# Nanobody variants at the cysteine motif of a bacterial glutaredoxin family protein

A cysteine, the first in a Cys-His-Leu-Cys motif, marks the site on this bacterial glutaredoxin family protein. The binder is a 124-residue nanobody, numbered sequentially rather than by an antibody scheme. All structures and outcomes here are computational predictions, and none has been measured.

Target: MLMLTLTLFHTDGCHLCEQAWALVEQAGLAGRTRRCDILDDADWLEAYRVRIPVVRDEAGRELGWPFTLAELQAWLAARE

Starting binder: QVQLQESGGGLVQAGGSLRLSCAASGRTFSINVMGWFRQAPGKEREFVAAIWLGSGKTYDADSVKGRFAISRDNAKNTVYLQMNSLKPEDTAVYYCAAIEFHEDEYTFRLDVYWGQGTQVTVSS

The predicted pose of the binder on its target:
Amino acid sequence: MLMLTLTLFHTDGCHLCEQAWALVEQAGLAGRTRRCDILDDADWLEAYRVRIPVVRDEAGRELGWPFTLAELQAWLAARE
Amino acid sequence: QVQLQESGGGLVQAGGSLRLSCAASGRTFSINVMGWFRQAPGKEREFVAAIWLGSGKTYDADSVKGRFAISRDNAKNTVYLQMNSLKPEDTAVYYCAAIEFHEDEYTFRLDVYWGQGTQVTVSS
Repeated sequence: MLMLTLTLFHTDGCHLCEQAWALVEQAGLAGRTRRCDILDDADWLEAYRVRIPVVRDEAGRELGWPFTLAELQAWLAARE
Repeated sequence: QVQLQESGGGLVQAGGSLRLSCAASGRTFSINVMGWFRQAPGKEREFVAAIWLGSGKTYDADSVKGRFAISRDNAKNTVYLQMNSLKPEDTAVYYCAAIEFHEDEYTFRLDVYWGQGTQVTVSS
């Protein structure tokens, strides 16, 4: 079963976060990706404030910006 | 280079109200967001509320939604937290935060400036 749930850590006003979301959309992953604004949670703010956007899977693997569509797809394919 | 001064904390009975203030000084023109976090003894600091200084858009933690309201003054260098229907579990040190965004071609990060905190104690 390929139940994929991703999280994109972002904040409103982050242009690089908009670019990362566009890649998520191009990969066909928008319906499986939750966008979490790091300003909404103190733990997210502490963890991600110096490195958004970040994509995280349910296993806790993270892909940090910058990345290309190919890198996003390769990162997903490396799941085990 | 950004200094934050909180005020308005104190002791209040459950069901009461309190208004916190945070005045920013220094290089405040680059601050994008101001807000409030709180930390109870033995717990991690948690988000309470924030306001985007440009648009006035606000964000509230679920635990305080409907009871607390963040606002700002006309000069956009002071924010307020109106705290209504206070409960003993709201007891904490409340910290003001100012958040500055930094973005270049490849990176985005936030700098967070913290106040020294103001104690709020809610007795039953």

Initially, binder Phe108 in CDR3 rests on target Thr11, Cys14 and Ile52, while binder Glu103 hydrogen-bonds to target His15 and the backbone of His15 and Leu16. Framework residues Phe37 and Phe47 cover target Asp40, Ala42 and Leu45. Each variant is made from and compared with the baseline, the best design so far.

## 1. p.Ile99Gly

p.Ile99Gly, in the binder's CDR3, is predicted to disfavor binding. Ile99 only grazes target Leu39, yet glycine leaves no reliable docking. The isoleucine may support the loop, which glycine would make more flexible. The baseline stays.

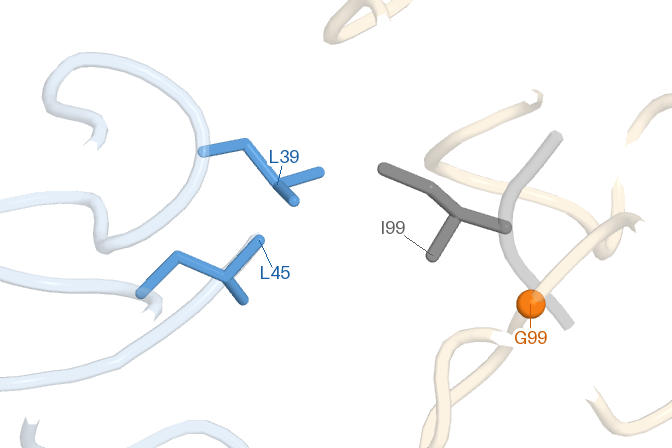
p.Ile99Gly near target Leu39 and Leu45, with the old side chain gray, the new one orange and target residues blue. Only one of the repeated predictions is pictured each time, with dashes for its possible hydrogen bonds; some don't hold up in repeat predictions, and the text doesn't count them.

## 2. p.Tyr59Leu + p.Leu110Phe

Predicted affinity for p.Tyr59Leu + p.Leu110Phe shows little departure from the baseline. In CDR2, Leu59 trades a faint contact with target Asp12 for packing against Asp37 and Asp40. In CDR3, Phe110 keeps target Leu45 and reaches Ile38, but loses the backbone hydrogen bonds to Arg49. Gains and losses may cancel, and neither mutation is kept.

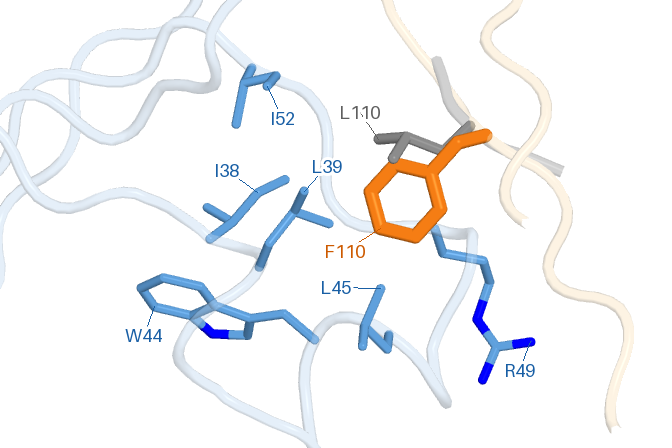
p.Leu110Phe near target Ile38, Leu45 and Arg49.

## 3. p.Tyr59Asn

According to the prediction, p.Tyr59Asn binds far better than the baseline. Where tyrosine brushed target Asp12, asparagine hydrogen-bonds to Asp40, and binder Trp52 gains contact with target Leu39. The short amide seems well placed to donate to the carboxylate. This variant becomes the baseline.

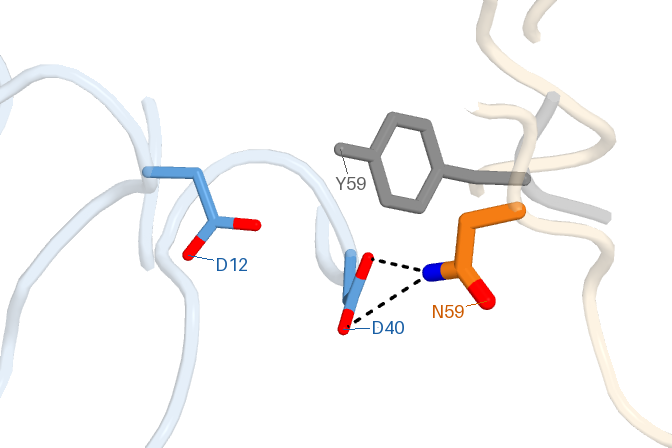
p.Tyr59Asn with target Asp12 and Asp40.

## 4. p.Trp52Phe + p.Asn59Tyr

With p.Trp52Phe + p.Asn59Tyr, the modelled hold on the target loosens sharply. Tyr59 bonds to target Asp12 in place of Asp40. The smaller CDR2 ring at 52 keeps Asp12 but loses target Leu39, as does binder Ile99. Either mutation could contribute, and both are discarded.

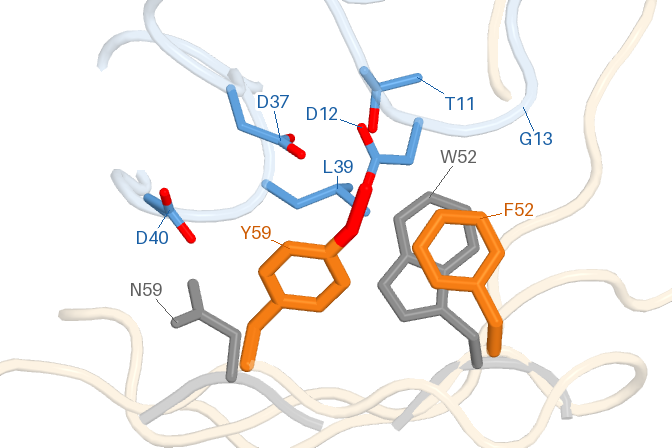
p.Trp52Phe + p.Asn59Tyr near target Asp12, Leu39 and Asp40.

## 5. p.Phe108Asp

p.Phe108Asp, in CDR3, strongly disfavors predicted binding. The ring that covered target Thr11, Cys14 and Ile52 is gone, and the model cannot place the binder with confidence. Burying a carboxylate against this largely nonpolar patch is probably costly. Phe108 stays.

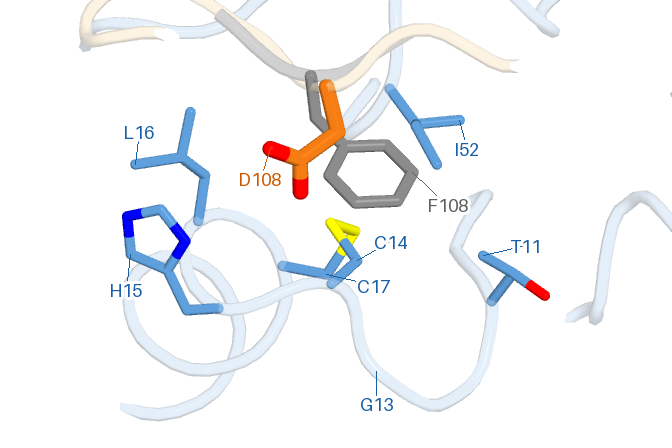
p.Phe108Asp near target Thr11, Cys14 and Ile52.

## 6. p.Val112Ile

Computed affinity for p.Val112Ile is about level with the baseline. This CDR3 position retains target Leu45 and now also reaches Arg49. The extra carbon appears to fit without adding much, and the mutation is not kept.

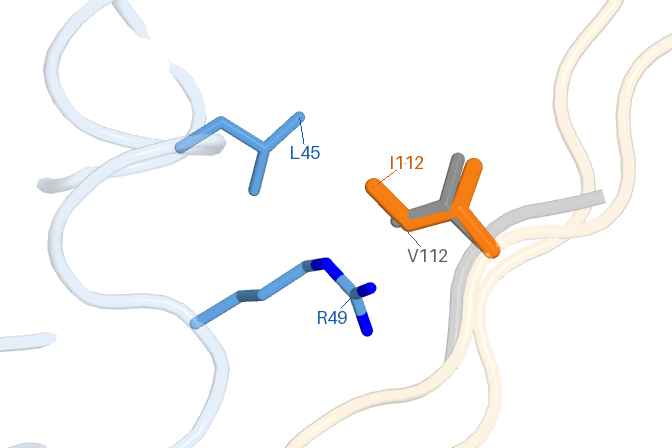
p.Val112Ile with target Leu45 and Arg49.

## 7. p.Phe108Leu + p.Val112Ile

The p.Phe108Leu + p.Val112Ile variant is predicted to bind worse than the baseline. Leu108 retains target Cys14 and Ile52 and forms a backbone hydrogen bond with the latter, but loses Thr11. Neighboring CDR3 residues gain contacts, while binder Val33 and Phe37 lose target Leu39 and Ala42, respectively. Since p.Val112Ile alone is neutral, leucine is the likelier cause, perhaps covering the patch less fully than a ring. Both are dropped.

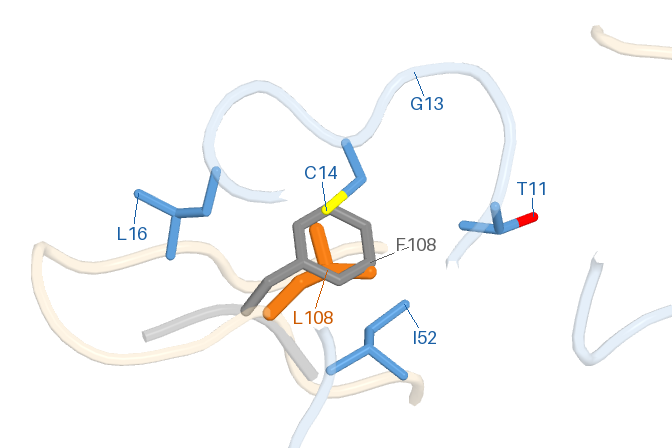
p.Phe108Leu near target Thr11, Cys14 and Ile52.

## 8. p.Phe108Asp + p.Asp111Glu

With p.Phe108Asp + p.Asp111Glu, the predicted hold weakens greatly. No dependable complex emerges. Aspartate at 108 already does this alone, so little is learned about lengthening CDR3 Asp111, which lightly touches target Arg49 in the baseline. Neither is retained.

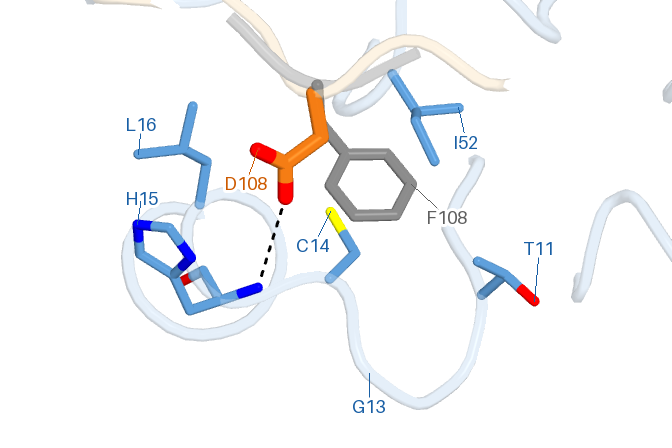
p.Phe108Asp near target Thr11, Cys14 and Ile52.

## 9. p.Leu110Phe

p.Leu110Phe, in CDR3, is expected to disfavor binding strongly. Leu110 lies against target Ile38 and Arg49, with backbone hydrogen bonding to Arg49; phenylalanine yields no reliable docking. The same ring is accommodated beside Leu59 in variant 2, so its cost seems to depend on context, in a way the contacts do not explain. Leu110 stays.

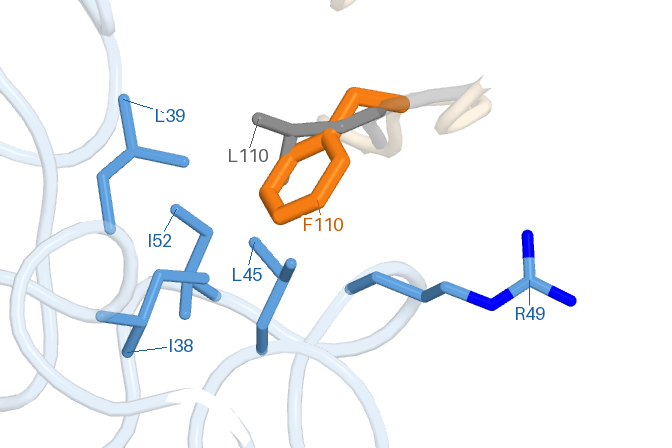
p.Leu110Phe near target Ile38, Arg49 and Ile52.

## 10. p.Trp52Tyr + p.Asn59Tyr

Predicted affinity for p.Trp52Tyr + p.Asn59Tyr declines from the baseline. Tyr52 hydrogen-bonds to target Thr11 and the Asp12 backbone, but it and binder Ile99 are out of contact with target Leu39. Tyr59 again exchanges Asp40 for Asp12. The new polar contacts apparently fail to offset the losses, and the pair is rejected.

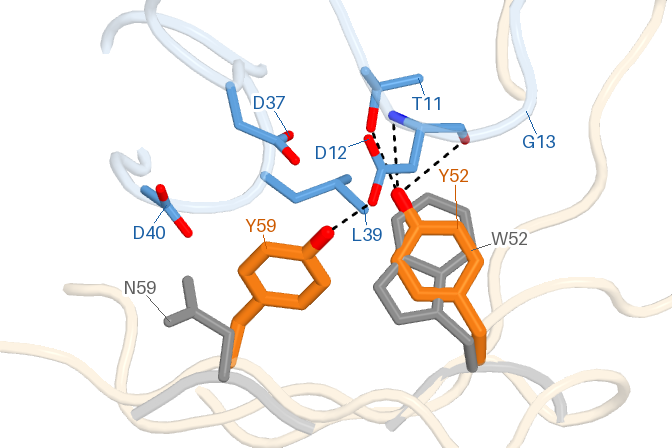
p.Trp52Tyr + p.Asn59Tyr near target Thr11, Asp12, Leu39 and Asp40.

## 11. p.Asn59Tyr + p.Asp104Thr

The model has p.Asn59Tyr + p.Asp104Thr binding far worse than the baseline. CDR3 position 104 only skims target Leu16 with either side chain. Tyr59 gives up target Asp40 for Asp12, and binder Trp52 and Ile99 lose target Leu39. This recurring pattern implicates Tyr59, although a contribution from Thr104 cannot be excluded. The baseline stands.

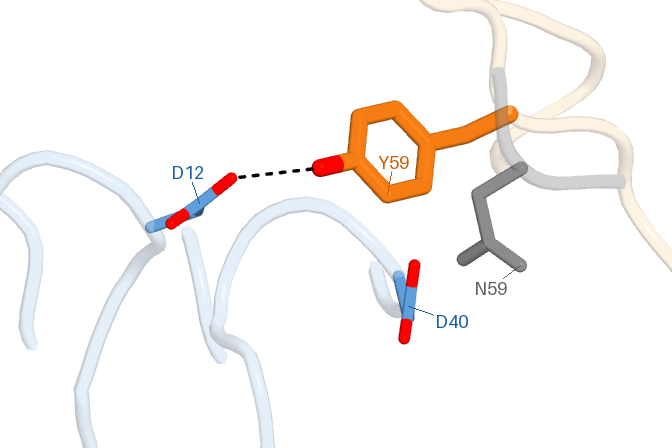
p.Asn59Tyr with target Asp12 and Asp40.

## 12. p.Trp52Tyr

With p.Trp52Tyr, the computed hold is essentially unchanged. Tyrosine preserves packing on target Asp12 and Leu39 and adds hydrogen bonds to Thr11 and Asp37, which may merely compensate for its smaller ring. This points to Tyr59 as the liability in variant 10. Trp52 stays in the baseline.

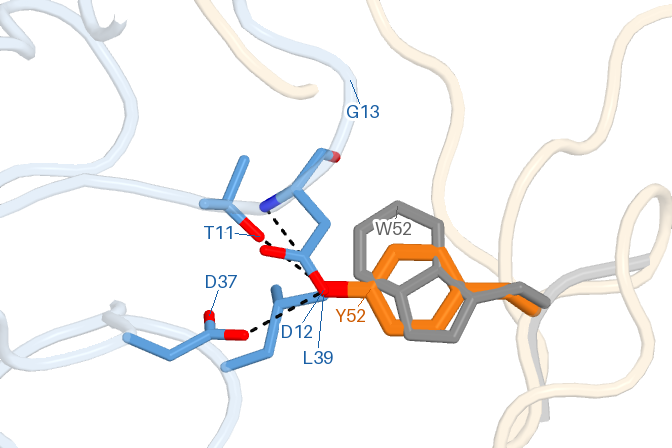
p.Trp52Tyr with target Thr11, Asp12, Asp37 and Leu39.

## 13. p.Ile99Arg + p.Glu103Ala

p.Ile99Arg + p.Glu103Ala, both in CDR3, strongly disfavor predicted binding. The binder no longer docks convincingly. Arginine puts a charge where isoleucine met target Leu39, and alanine removes the carboxylate that bonded to target His15 and the His15 and Leu16 backbone at the start of a helix. Either could be responsible, and neither is kept.

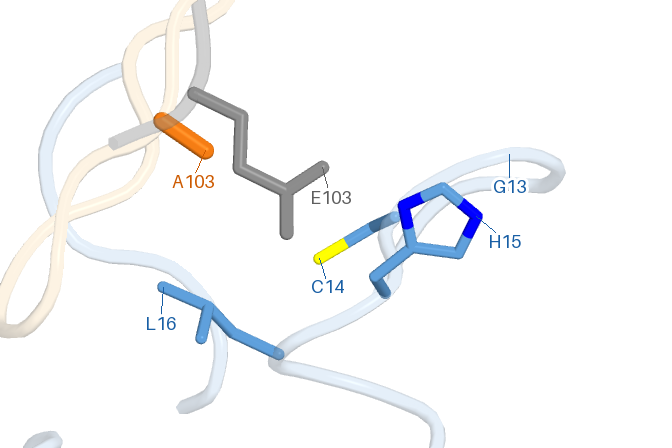
p.Glu103Ala near target His15 and Leu16.

## 14. p.Arg109Val

Modelled affinity for p.Arg109Val improves over the baseline. Both side chains pack against target Val50, but the surrounding CDR3 gains contacts: Tyr106 with target Pro66, Phe108 with Gly13 and Leu110 with Ile52. Valine may favor an extended backbone, and it removes a positive charge near target Arg49 and Arg51. This variant becomes the baseline.

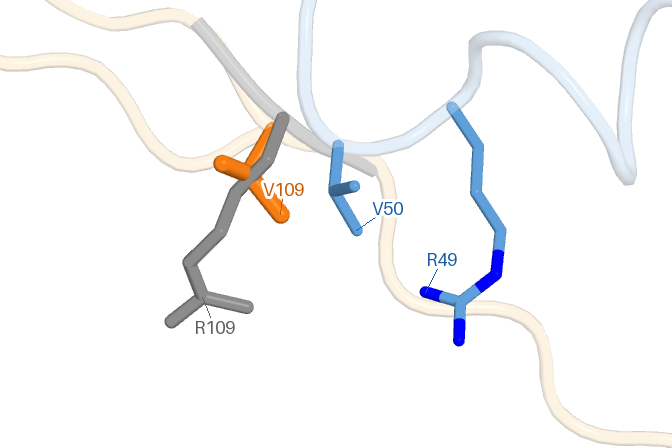
p.Arg109Val with target Arg49 and Val50.

## 15. p.Val33Leu + p.Phe108Arg

According to the prediction, p.Val33Leu + p.Phe108Arg binds far worse than the baseline. No trustworthy complex is obtained. Arginine replaces the ring over target Thr11, Gly13, Cys14 and Ile52, while leucine enlarges a CDR1 contact with target Leu39. Earlier results make position 108 the main suspect, but the mutations are not separated. Both are discarded.

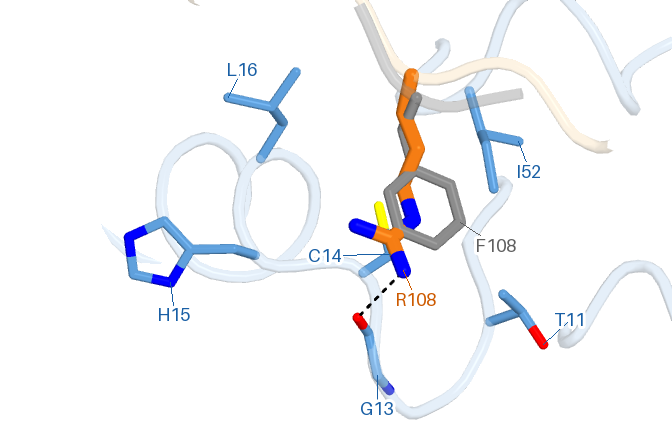
p.Phe108Arg near target Thr11, Gly13, Cys14 and Ile52.

## 16. p.Trp52Tyr + p.Thr58Ile

With p.Trp52Tyr + p.Thr58Ile, the predicted hold tightens. Tyr52 keeps the tryptophan's contacts and adds hydrogen bonds to target Thr11 and Asp37. Binder Lys57 and Asn59 also engage Asp37, by a salt bridge and a hydrogen bond, although Leu110 loses target Leu39. Position 58 has no steady target contact before or after, but isoleucine may help position its CDR2 neighbors. Tyr52 alone is neutral on an earlier baseline and Ile58 is never tested alone, so the gain belongs to the pair, which is kept.

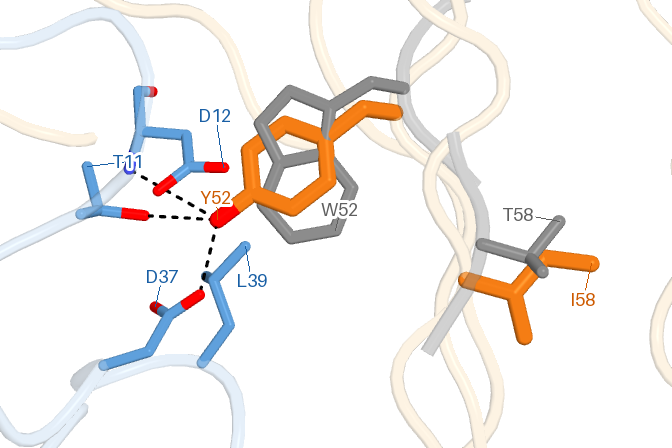
p.Trp52Tyr + p.Thr58Ile near target Thr11, Asp12, Asp37 and Leu39.

## The resulting design and the target's preferences

The best design is variant 16, carrying p.Trp52Tyr + p.Thr58Ile + p.Tyr59Asn + p.Arg109Val. Its interface is modelled with confidence, and it is predicted to bind far better than the starting binder.

Final binder: QVQLQESGGGLVQAGGSLRLSCAASGRTFSINVMGWFRQAPGKEREFVAAIYLGSGKINDADSVKGRFAISRDNAKNTVYLQMNSLKPEDTAVYYCAAIEFHEDEYTFVLDVYWGQGTQVTVSS

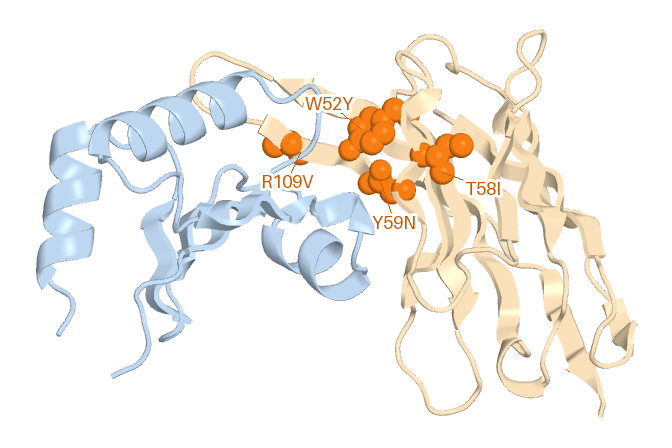
The final complex, with the target pale blue, the binder pale orange and side chains that differ from the start as orange spheres.

The predictions favor phenylalanine at binder position 108, over target Cys14 and Ile52, followed by valine at 109 against Val50 and leucine at 110, whose backbone pairs with Arg49. At the target's acidic patch of Asp12, Asp37 and Asp40, they favor asparagine at 59, supported by Lys57 and by Tyr52 together with Ile58. Target Leu39 appears to suit nonpolar cover from binder Val33, Phe47 and the ring at 52. Binder Glu103 keeps its hydrogen bonds at target His15 and Leu16, though its contribution is not isolated.

The changes to avoid, by these predictions, are a charged or smaller side chain at 108, glycine at 99, a return to tyrosine at 59, and phenylalanine at 110 when Asn59 is present.